The target is an SRPBCC family protein from Nocardia, or possibly one domain of it. Its sequence: MASTTVDTVVPAPRDVVYRLFAERDSLNAHLPVRITLRKPGAPEPSGVGAQYHVGLGGVGVTEETTDLVPGERVEYRIIAGAPVKRHVGTITLADAPGGTLVSYRMESEPSLPVPDKATELFLRALISPFLKAVKKAVAN

The starting binder is a 67-residue minibinder with two helices: QSEEEVEEKVARARRLFRRFASFFLEDGEEELKEEGDGEDVELLRAAFAEFERAFTRYYRRRYRRRQ

In silico complex, binder last:
């Protein structure tokens, strides 16, 4: 089991930042992958139970939204497409000087014997570009 | 479906993994160097290599089952 959290301040109101994470396909212009809603959740399409494919050319992971607290929290898990026993992403938001404090945590249990430190560095390398994409999205 | 067809799909999946992984790996390498953690760059590269191999095995199994 490996985990890492990256914290950053995004210069935008919490509601704006929340929607970028909850409506996951809103970040496509700023990422090297495409996020596509494949199964709608409830009560809205981006709601709990929504399944997003993240990848290229039909290759990638499917992530299911498992918890939403408007303006505060987005949680998802990988359900297919990666060699993991368990992978959960948790994004929490709070008001902060300069905008919104984003805490993005990933917890992963790979299906292969990778040392925890190596997995933590890998997870950080996944998180950072998503946070940069959110910052780019609010700057427009 | 032949083993040839499976391996062509696996090769494509591996190429797609490498393409998106290069963006994440390069960004992570730069951040580690900027933070003075340059010794962790090789560990990060090794992690990406291990996950590439695991990803390749995952898709090989997946494409074989569709046969």
């Amino acid at each position: 089991m490996a985990s890492t959290t990256v914290d950053t301040v995004v210069p935008a109101p919490r509601d704006v930042v929340y929607r970028l994470f909850a409506e996951r396909d809103s970040l496509n212009a700023h990422l090297p992958v495409r996020i596509t809603l494949r199964k709608p959740g409830a009560p809205e399409p981006s709601g709990v139970g929504a399944q997003y494919h993240v990848g290229l050319g039909g290759v990638g992971v499917t992530e299911e939204t498992t918890d939403l607290v408007p303006g505060e929290r987005v949680e998802y898990r990988i359900i297919a497409g990666a060699p993991v026993k368990r992978h959960v992403g948790t994004i929490t938001l709070a008001d902060a000087p300069g905008g919104t404090l984003v805490s993005y945590r990933m917890e992963s249990e790979p299906s292969l014997p990778v040392p925890d430190k190596a997995t933590e560095l890998f997870l950080r390398a996944l998180i950072s570009p998503f946070l940069k994409a959110v910052k780019k999205a609010v700057a427009n | 479906q032949s083993e040839e067809e499976v391996e062509e799909k696996v090769a494509r999946a591996r190429r797609l993994f490498r393409r998106f992984a290069s963006f994440f790996l390069e960004d992570g390498e730069e951040e580690l160097k900027e933070e003075g953690d340059g010794e962790d760059v090789e560990l990060l590269r090794a992690a990406f290599a291990e996950f590439e191999r695991a990803f390749t095995r995952y898709y090989r199994r997946r494409y074989r089952r569709r046969q």

The target's site is largely hydrophobic. It takes in a helix running from Lys117 to Lys132, strand residues Leu56 and Val59, and loops bearing Pro32, Pro83 and Leu112. Lys117, Arg124 and Lys132 supply positive charge.

All structures and binding effects here are computed, and none is measured. Each variant is built on and compared with the template, the best design so far. Changes always refer to the binder.

## Variant 1

Q: What does L16M+D40T+F55E do to the starting design?

A: Predicted binding is much weaker, and no reliable pose emerges. In the template, binder Leu16 and Phe55 rest on target Val59, while Asp40 pairs with target Lys117. Putting a charge on a hydrophobic patch and removing a salt bridge could both hurt, but the new contacts are unknown.

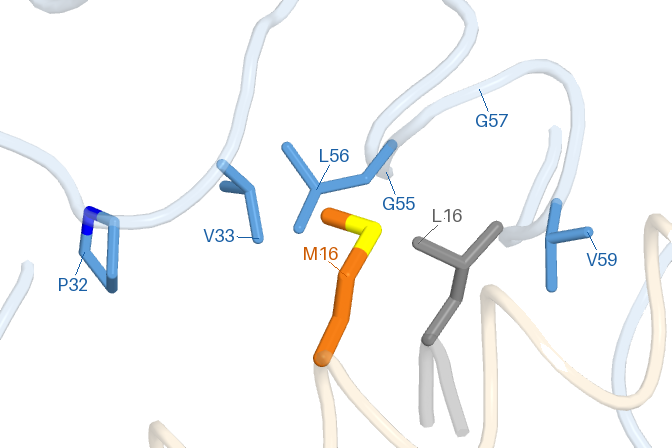
L16M, laid onto the earlier pose near target Leu56 and Val59, with the old side chain gray, the new one orange and the target's residues blue. Each close-up shows one of several predicted models, with close polar atoms joined by dashes; the text counts only contacts that most of the models share.

## Variant 2

Q: How does F51L+Y58T+Y59L, all in the second helix, compare?

A: Predicted affinity falls. Binder Leu51 keeps target Phe122 and finds Pro83, but gives up Pro110, Leu112 and Val114. Thr58 and Leu59 drop out of the interface, whereas the tyrosines hydrogen-bond to the backbone of target Gly81 and Gly60. The smaller side chains probably lack the reach.

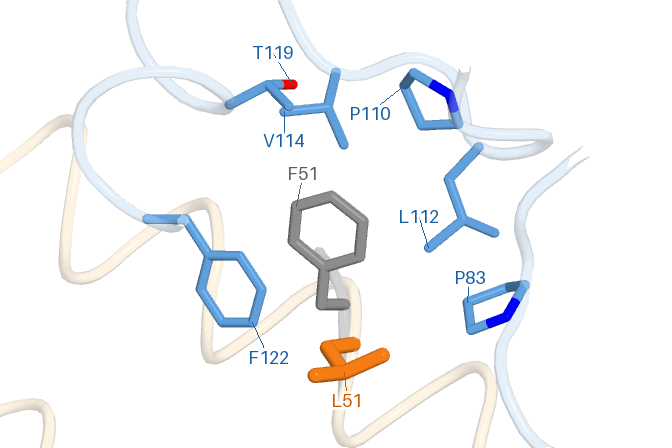
F51L among target Pro83, Pro110, Leu112, Val114 and Phe122.

## Variant 3

Q: What follows from D27S+D37R+D40E?

A: Predicted binding is stronger, and this becomes the template. Binder Glu40 preserves the salt bridge to target Lys117. Yet Ser27 gives up the bridge to target Lys132, and Arg37 brings a positive charge near target Arg124. These contacts do not explain the gain.

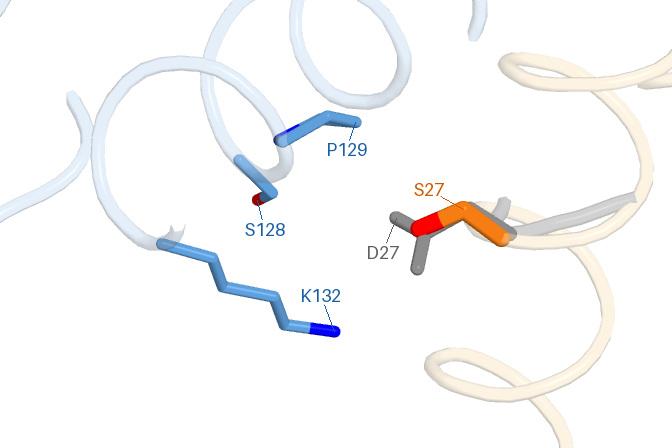
D27S beside target Ser128, Pro129 and Lys132.

## Variant 4

Q: And E42P+L43E+F48M, in the second helix?

A: This is a far poorer predicted binder. Binder Glu43 gains a salt bridge to target Lys117 but leaves Ala118, and Met48 keeps target Phe122 but leaves Ala125. Position 42 makes no lasting contact either way, though proline, which lacks a backbone NH, may disrupt the helix.

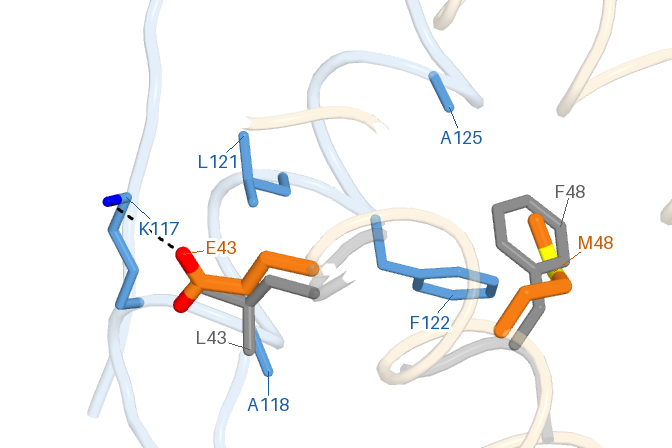
L43E and F48M against target Lys117, Ala118, Leu121, Phe122 and Ala125.

## Variant 5

Q: What happens with F23Y+R37K+F48Y?

A: Predicted affinity falls sharply. Binder Tyr23 still lies on target Pro32 and Pro129, and Lys37 remains a like charge near target Arg124. The clearest difference is at 48, where tyrosine only grazes target Phe122 and loses Ala125. Its hydroxyl may suit that nonpolar spot poorly.

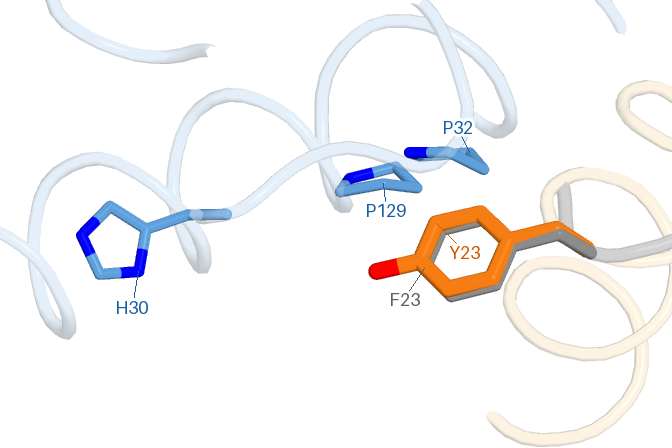
F23Y near target His30, Pro32 and Pro129.

## Variant 6

Q: Where does R12M+E31R+Y59Q leave the design?

A: Predicted binding is far weaker, with no trustworthy pose. In the template, binder Glu31 bridges target Arg124 and Lys132, so an arginine there would plausibly be repelled. The side chains that hydrogen-bond to the target backbone at Gly57 and Gly60 are replaced too, so the cause is uncertain.

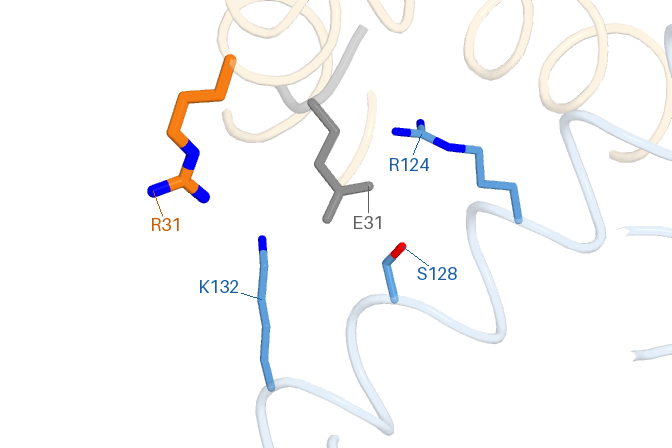
E31R, laid onto the earlier pose, near target Arg124, Ser128 and Lys132.

## Variant 7

Q: What comes of A13D+F20I+A54I?

A: Predicted affinity rises, and these changes are carried forward in a new template. Binder Ile20 touches target Leu56 as well as Val33, Asp13 adds target Gly58 to Val59, and Ile54 offers target Pro83 and Leu112 more hydrocarbon than alanine does. Elsewhere, binder Phe17 reaches target Val59 and Ser27 hydrogen-bonds to target Lys132. Closer packing may outweigh the lost hydrogen bonds to target Gly57 and Gly60, though no single change can take the credit.

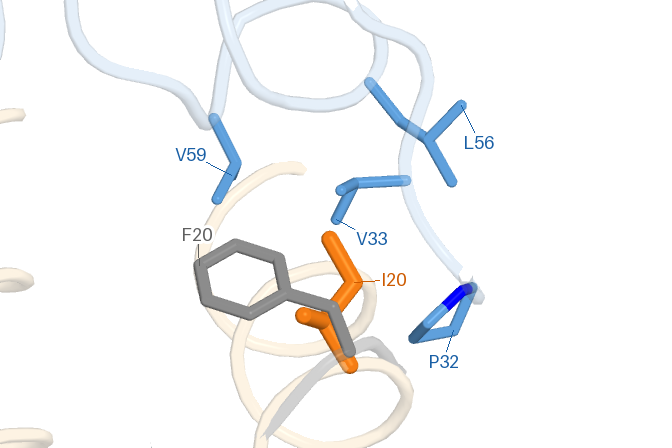
F20I among target Pro32, Val33, Leu56 and Val59.

## Variant 8

Q: How does E4A+L43E+F55Y fare?

A: Predicted binding is about the same, so the template stays. Binder position 4 is off the interface, and Tyr55 covers target Ala82 and Pro83 as phenylalanine does. Glu43 trades hydrophobic packing for a salt bridge to target Lys117. Its tolerance here points toward E42P or F48M as the trouble in variant 4.

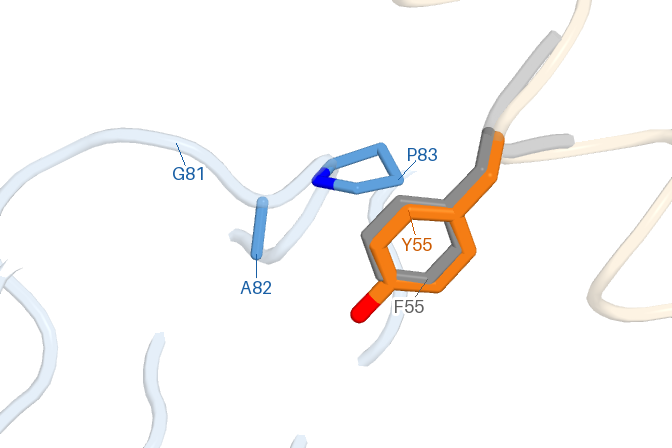
F55Y next to target Gly81, Ala82 and Pro83.

## Variant 9

Q: What is the effect of L16T+F17Y+R65A?

A: Predicted affinity holds roughly level, and the template is kept. Binder Thr16 still meets target Leu56 and Val59, Tyr17 still meets Val59, and position 65 has no stable partner. This patch appears to accept some polarity.

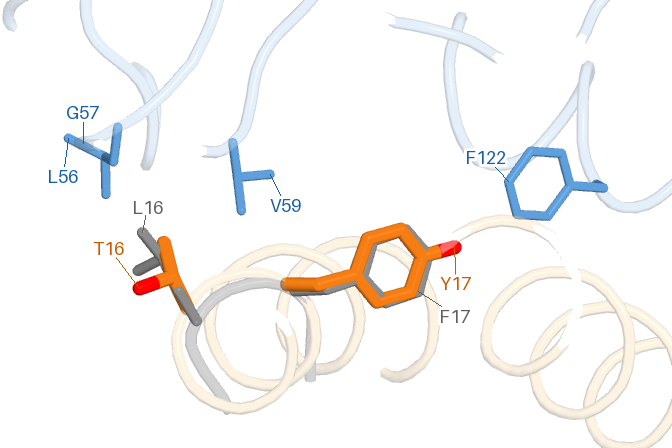
L16T and F17Y near target Leu56, Gly57 and Val59.

## Variant 10

Q: What about F24I+E31I+A47K?

A: The variant is a much poorer predicted binder. Binder Ile31 touches target Val6 and Ser128 but cannot form salt bridges with Arg124 and Lys132, a likely cost. Ile24 keeps target Leu126 and gains Ala125 while leaving Pro32, Pro129 and Phe130. Lys47 stays on target Ala118.

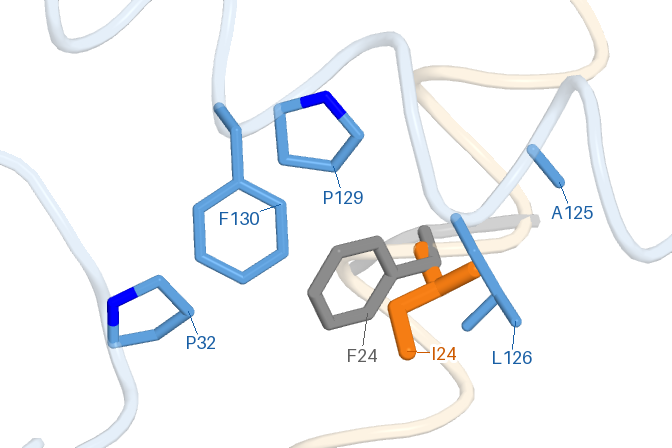
F24I among target Pro32, Ala125, Leu126, Pro129 and Phe130.

## Variant 11

Q: What does E31R+F51D+I54V bring?

A: Predicted affinity drops steeply. Binder Arg31 keeps a hydrogen bond to target Ser128 but forfeits the salt bridges. Asp51 retains only target Phe122, losing Pro110, Val114 and Thr119, and puts a charge in hydrophobic surroundings. Either could account for the drop, while Val54 keeps isoleucine's partners.

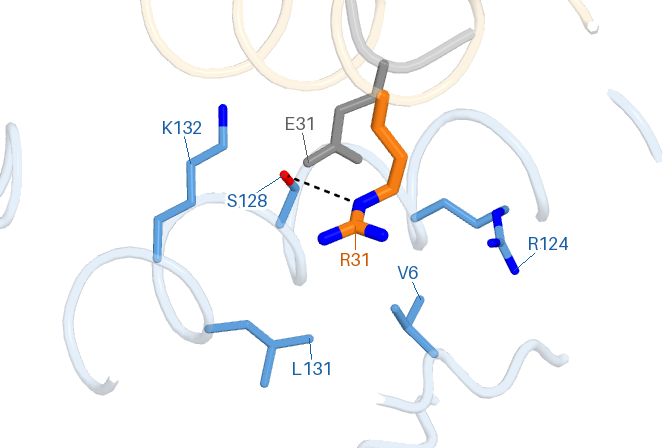
E31R near target Val6, Arg124, Ser128 and Lys132.

## Variant 12

Q: How does L16V+G28A+F55Y turn out?

A: Predicted binding is much weaker. Binder Val16 and Tyr55 keep their partners, Ala28 now presses on target Ala125, and Leu43 slips off target Ala118. Since F55Y is tolerated in variant 8, crowding at 28 or the valine at 16 may be responsible, but the contacts leave this unresolved.

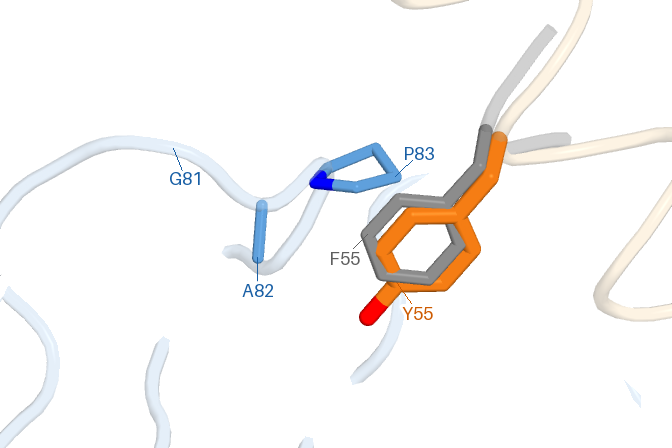
F55Y beside target Gly81, Ala82 and Pro83.

## Variant 13

Q: What results from F24W+F51K+I54V?

A: Predicted affinity falls. Binder Trp24 keeps phenylalanine's partners, adding target Val33 and a hydrogen bond to the backbone of Leu126. However, Lys51 holds only target Phe122, and Val54 loses target Leu112. Thinner packing along the second helix probably outweighs anything tryptophan adds.

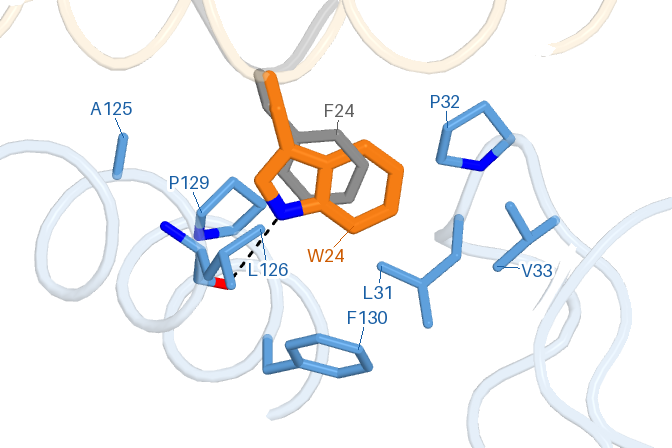
F24W among target Pro32, Val33, Leu126, Pro129 and Phe130.

## Variant 14

Q: How does F17L+I54L+Y58H compare?

A: It is about as good a predicted binder as the template, which remains. Binder Leu17 keeps target Val59, and Leu54 keeps target Pro83 and Leu112. His58 lies on target Gly81 and Ala82 without tyrosine's hydrogen bond or its contact with Pro83, suggesting that neither is essential.

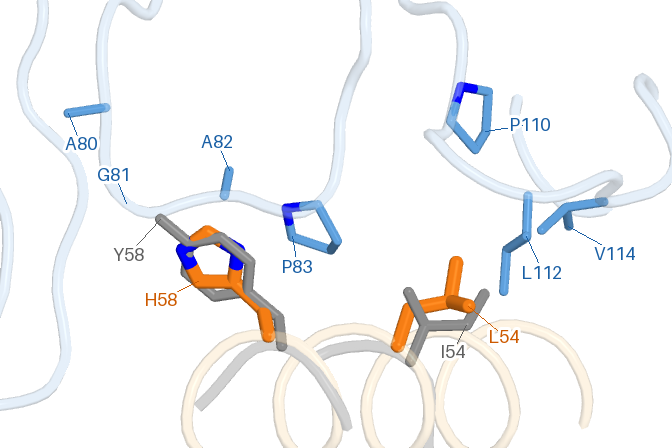
Y58H and I54L near target Gly81, Ala82, Pro83 and Leu112.

## Variant 15

Q: What happens with F24V+L43E+R62Q?

A: Predicted binding is essentially unchanged, and the template stands. Binder Val24 touches only target Ala125 and Leu126, and Gln62 loses the hydrogen bond to target Gly58. Glu43's salt bridge to target Lys117 and new hydrogen bonds from binder Ser27 to target Ser128 and Lys132 may compensate. Valine touches the same residues as isoleucine in variant 10, which shifts suspicion there toward E31I or A47K.

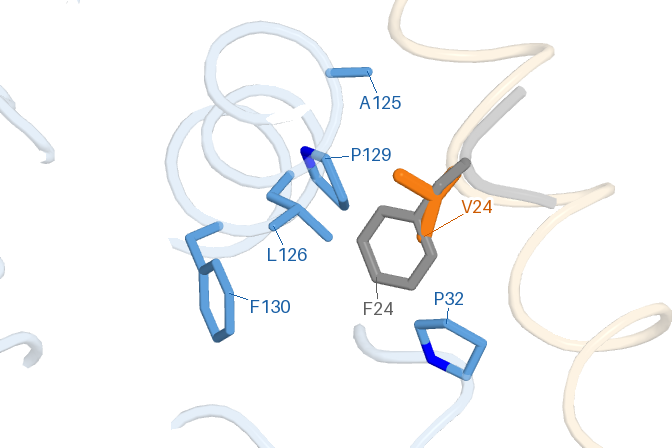
F24V near target Pro32, Ala125, Leu126, Pro129 and Phe130.

## Variant 16

Q: Where does E31Y+F51L+Y59G lead?

A: Predicted affinity falls a long way. Binder Tyr31 lies against target Arg124 with no charge to pair with it. Leu51 shifts toward target Pro83, leaving Pro110, Val114 and Thr119. Gly59 loses target Val59 and may also loosen the helix.

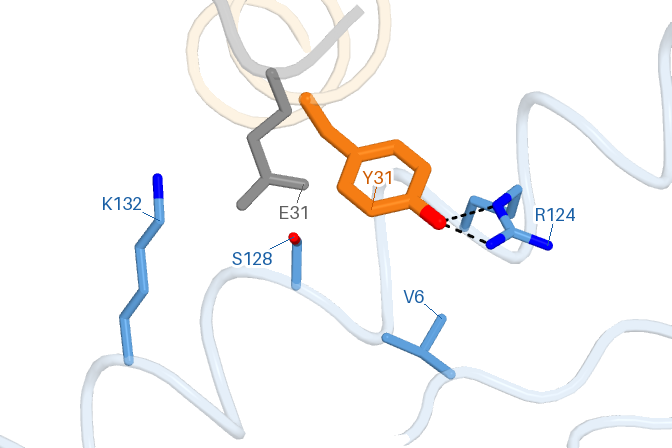
E31Y beside target Arg124, Ser128 and Lys132.

## Variant 17

Q: What does F23V+L43F+F55D do?

A: It makes a far poorer predicted binder. Binder Val23 loses target Pro129, Phe43 only brushes target Ala118 and Leu121, and Asp55 scarcely reaches target Pro83. Binder Tyr58 also leaves target Ala82 and Pro83, hinting that the ring at 55 helps seat this end of the helix.

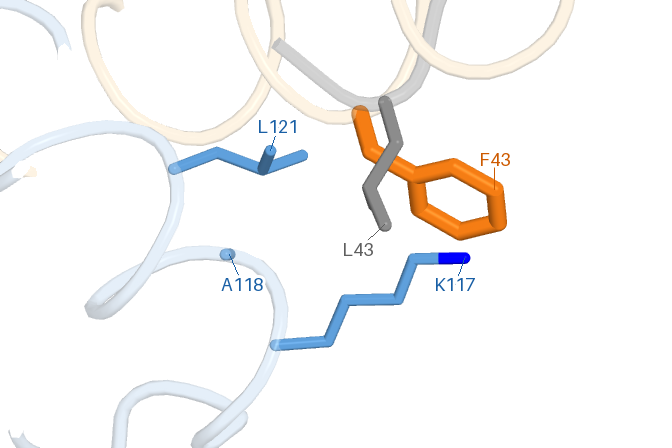
L43F near target Lys117, Ala118 and Leu121.

## Variant 18

Q: And D13S+L44R+F55L?

A: Predicted binding is far weaker. Binder Arg44 leaves target Leu121 for Ala125 and comes close to target Arg124, where repulsion is likely. Ser13 hardly reaches target Gly58 and Val59, and Leu55 keeps target Pro83 but loses Ala82.

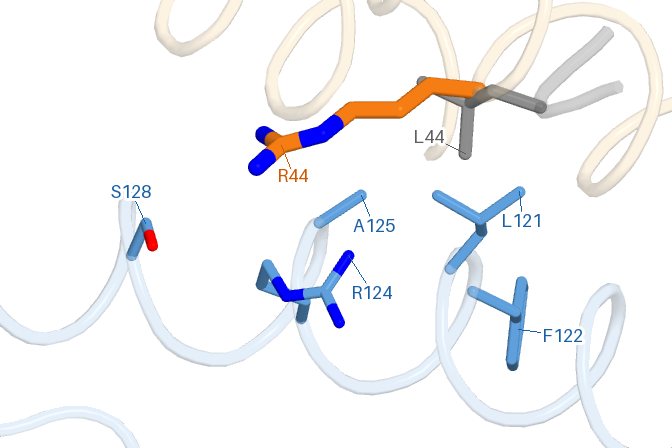
L44R among target Leu121, Arg124 and Ala125.

## What the target wants

The best design overall is variant 7, which carries A13D+F20I+D27S+D37R+D40E+A54I and is a better predicted binder than the start. Its sequence: QSEEEVEEKVARDRRLFRRIASFFLESGEEELKEEGRGEEVELLRAAFAEFERIFTRYYRRRYRRRQ

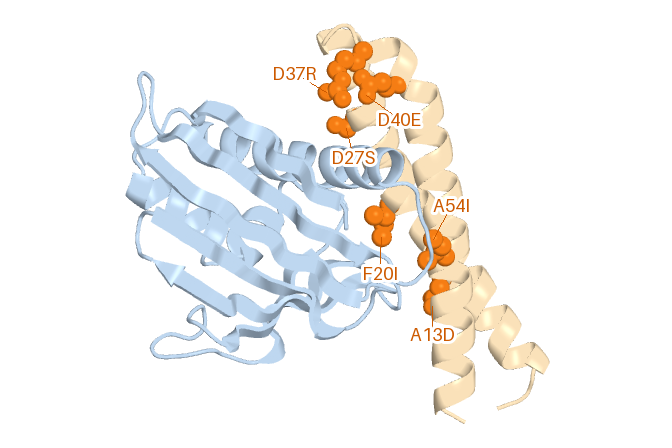
The whole final complex, with the target pale blue, the binder pale orange and the side chains that differ from the start as orange spheres.

Because every variant combines changes, these preferences are inferred. The predictions favor an acidic Glu31 on the binder, facing target Arg124 and Lys132, and phenylalanines at 48 and 51 around target Phe122. Every variant that replaces one of these is a poorer predicted binder, as is every variant that replaces Phe23, over target Pro32 and Pro129, or Tyr59, on target Val59. They also favor an aromatic ring at 55 against target Ala82 and Pro83, isoleucine or leucine at 54, and Ile20 against target Val33 and Leu56.

There is more latitude at binder positions 17, 24 and 58, and 43 can either pack as leucine or pair with target Lys117 as glutamate. The predictions argue against charges at 44, 51 or 55, a neutral or positive side chain at 31, and proline within the second helix.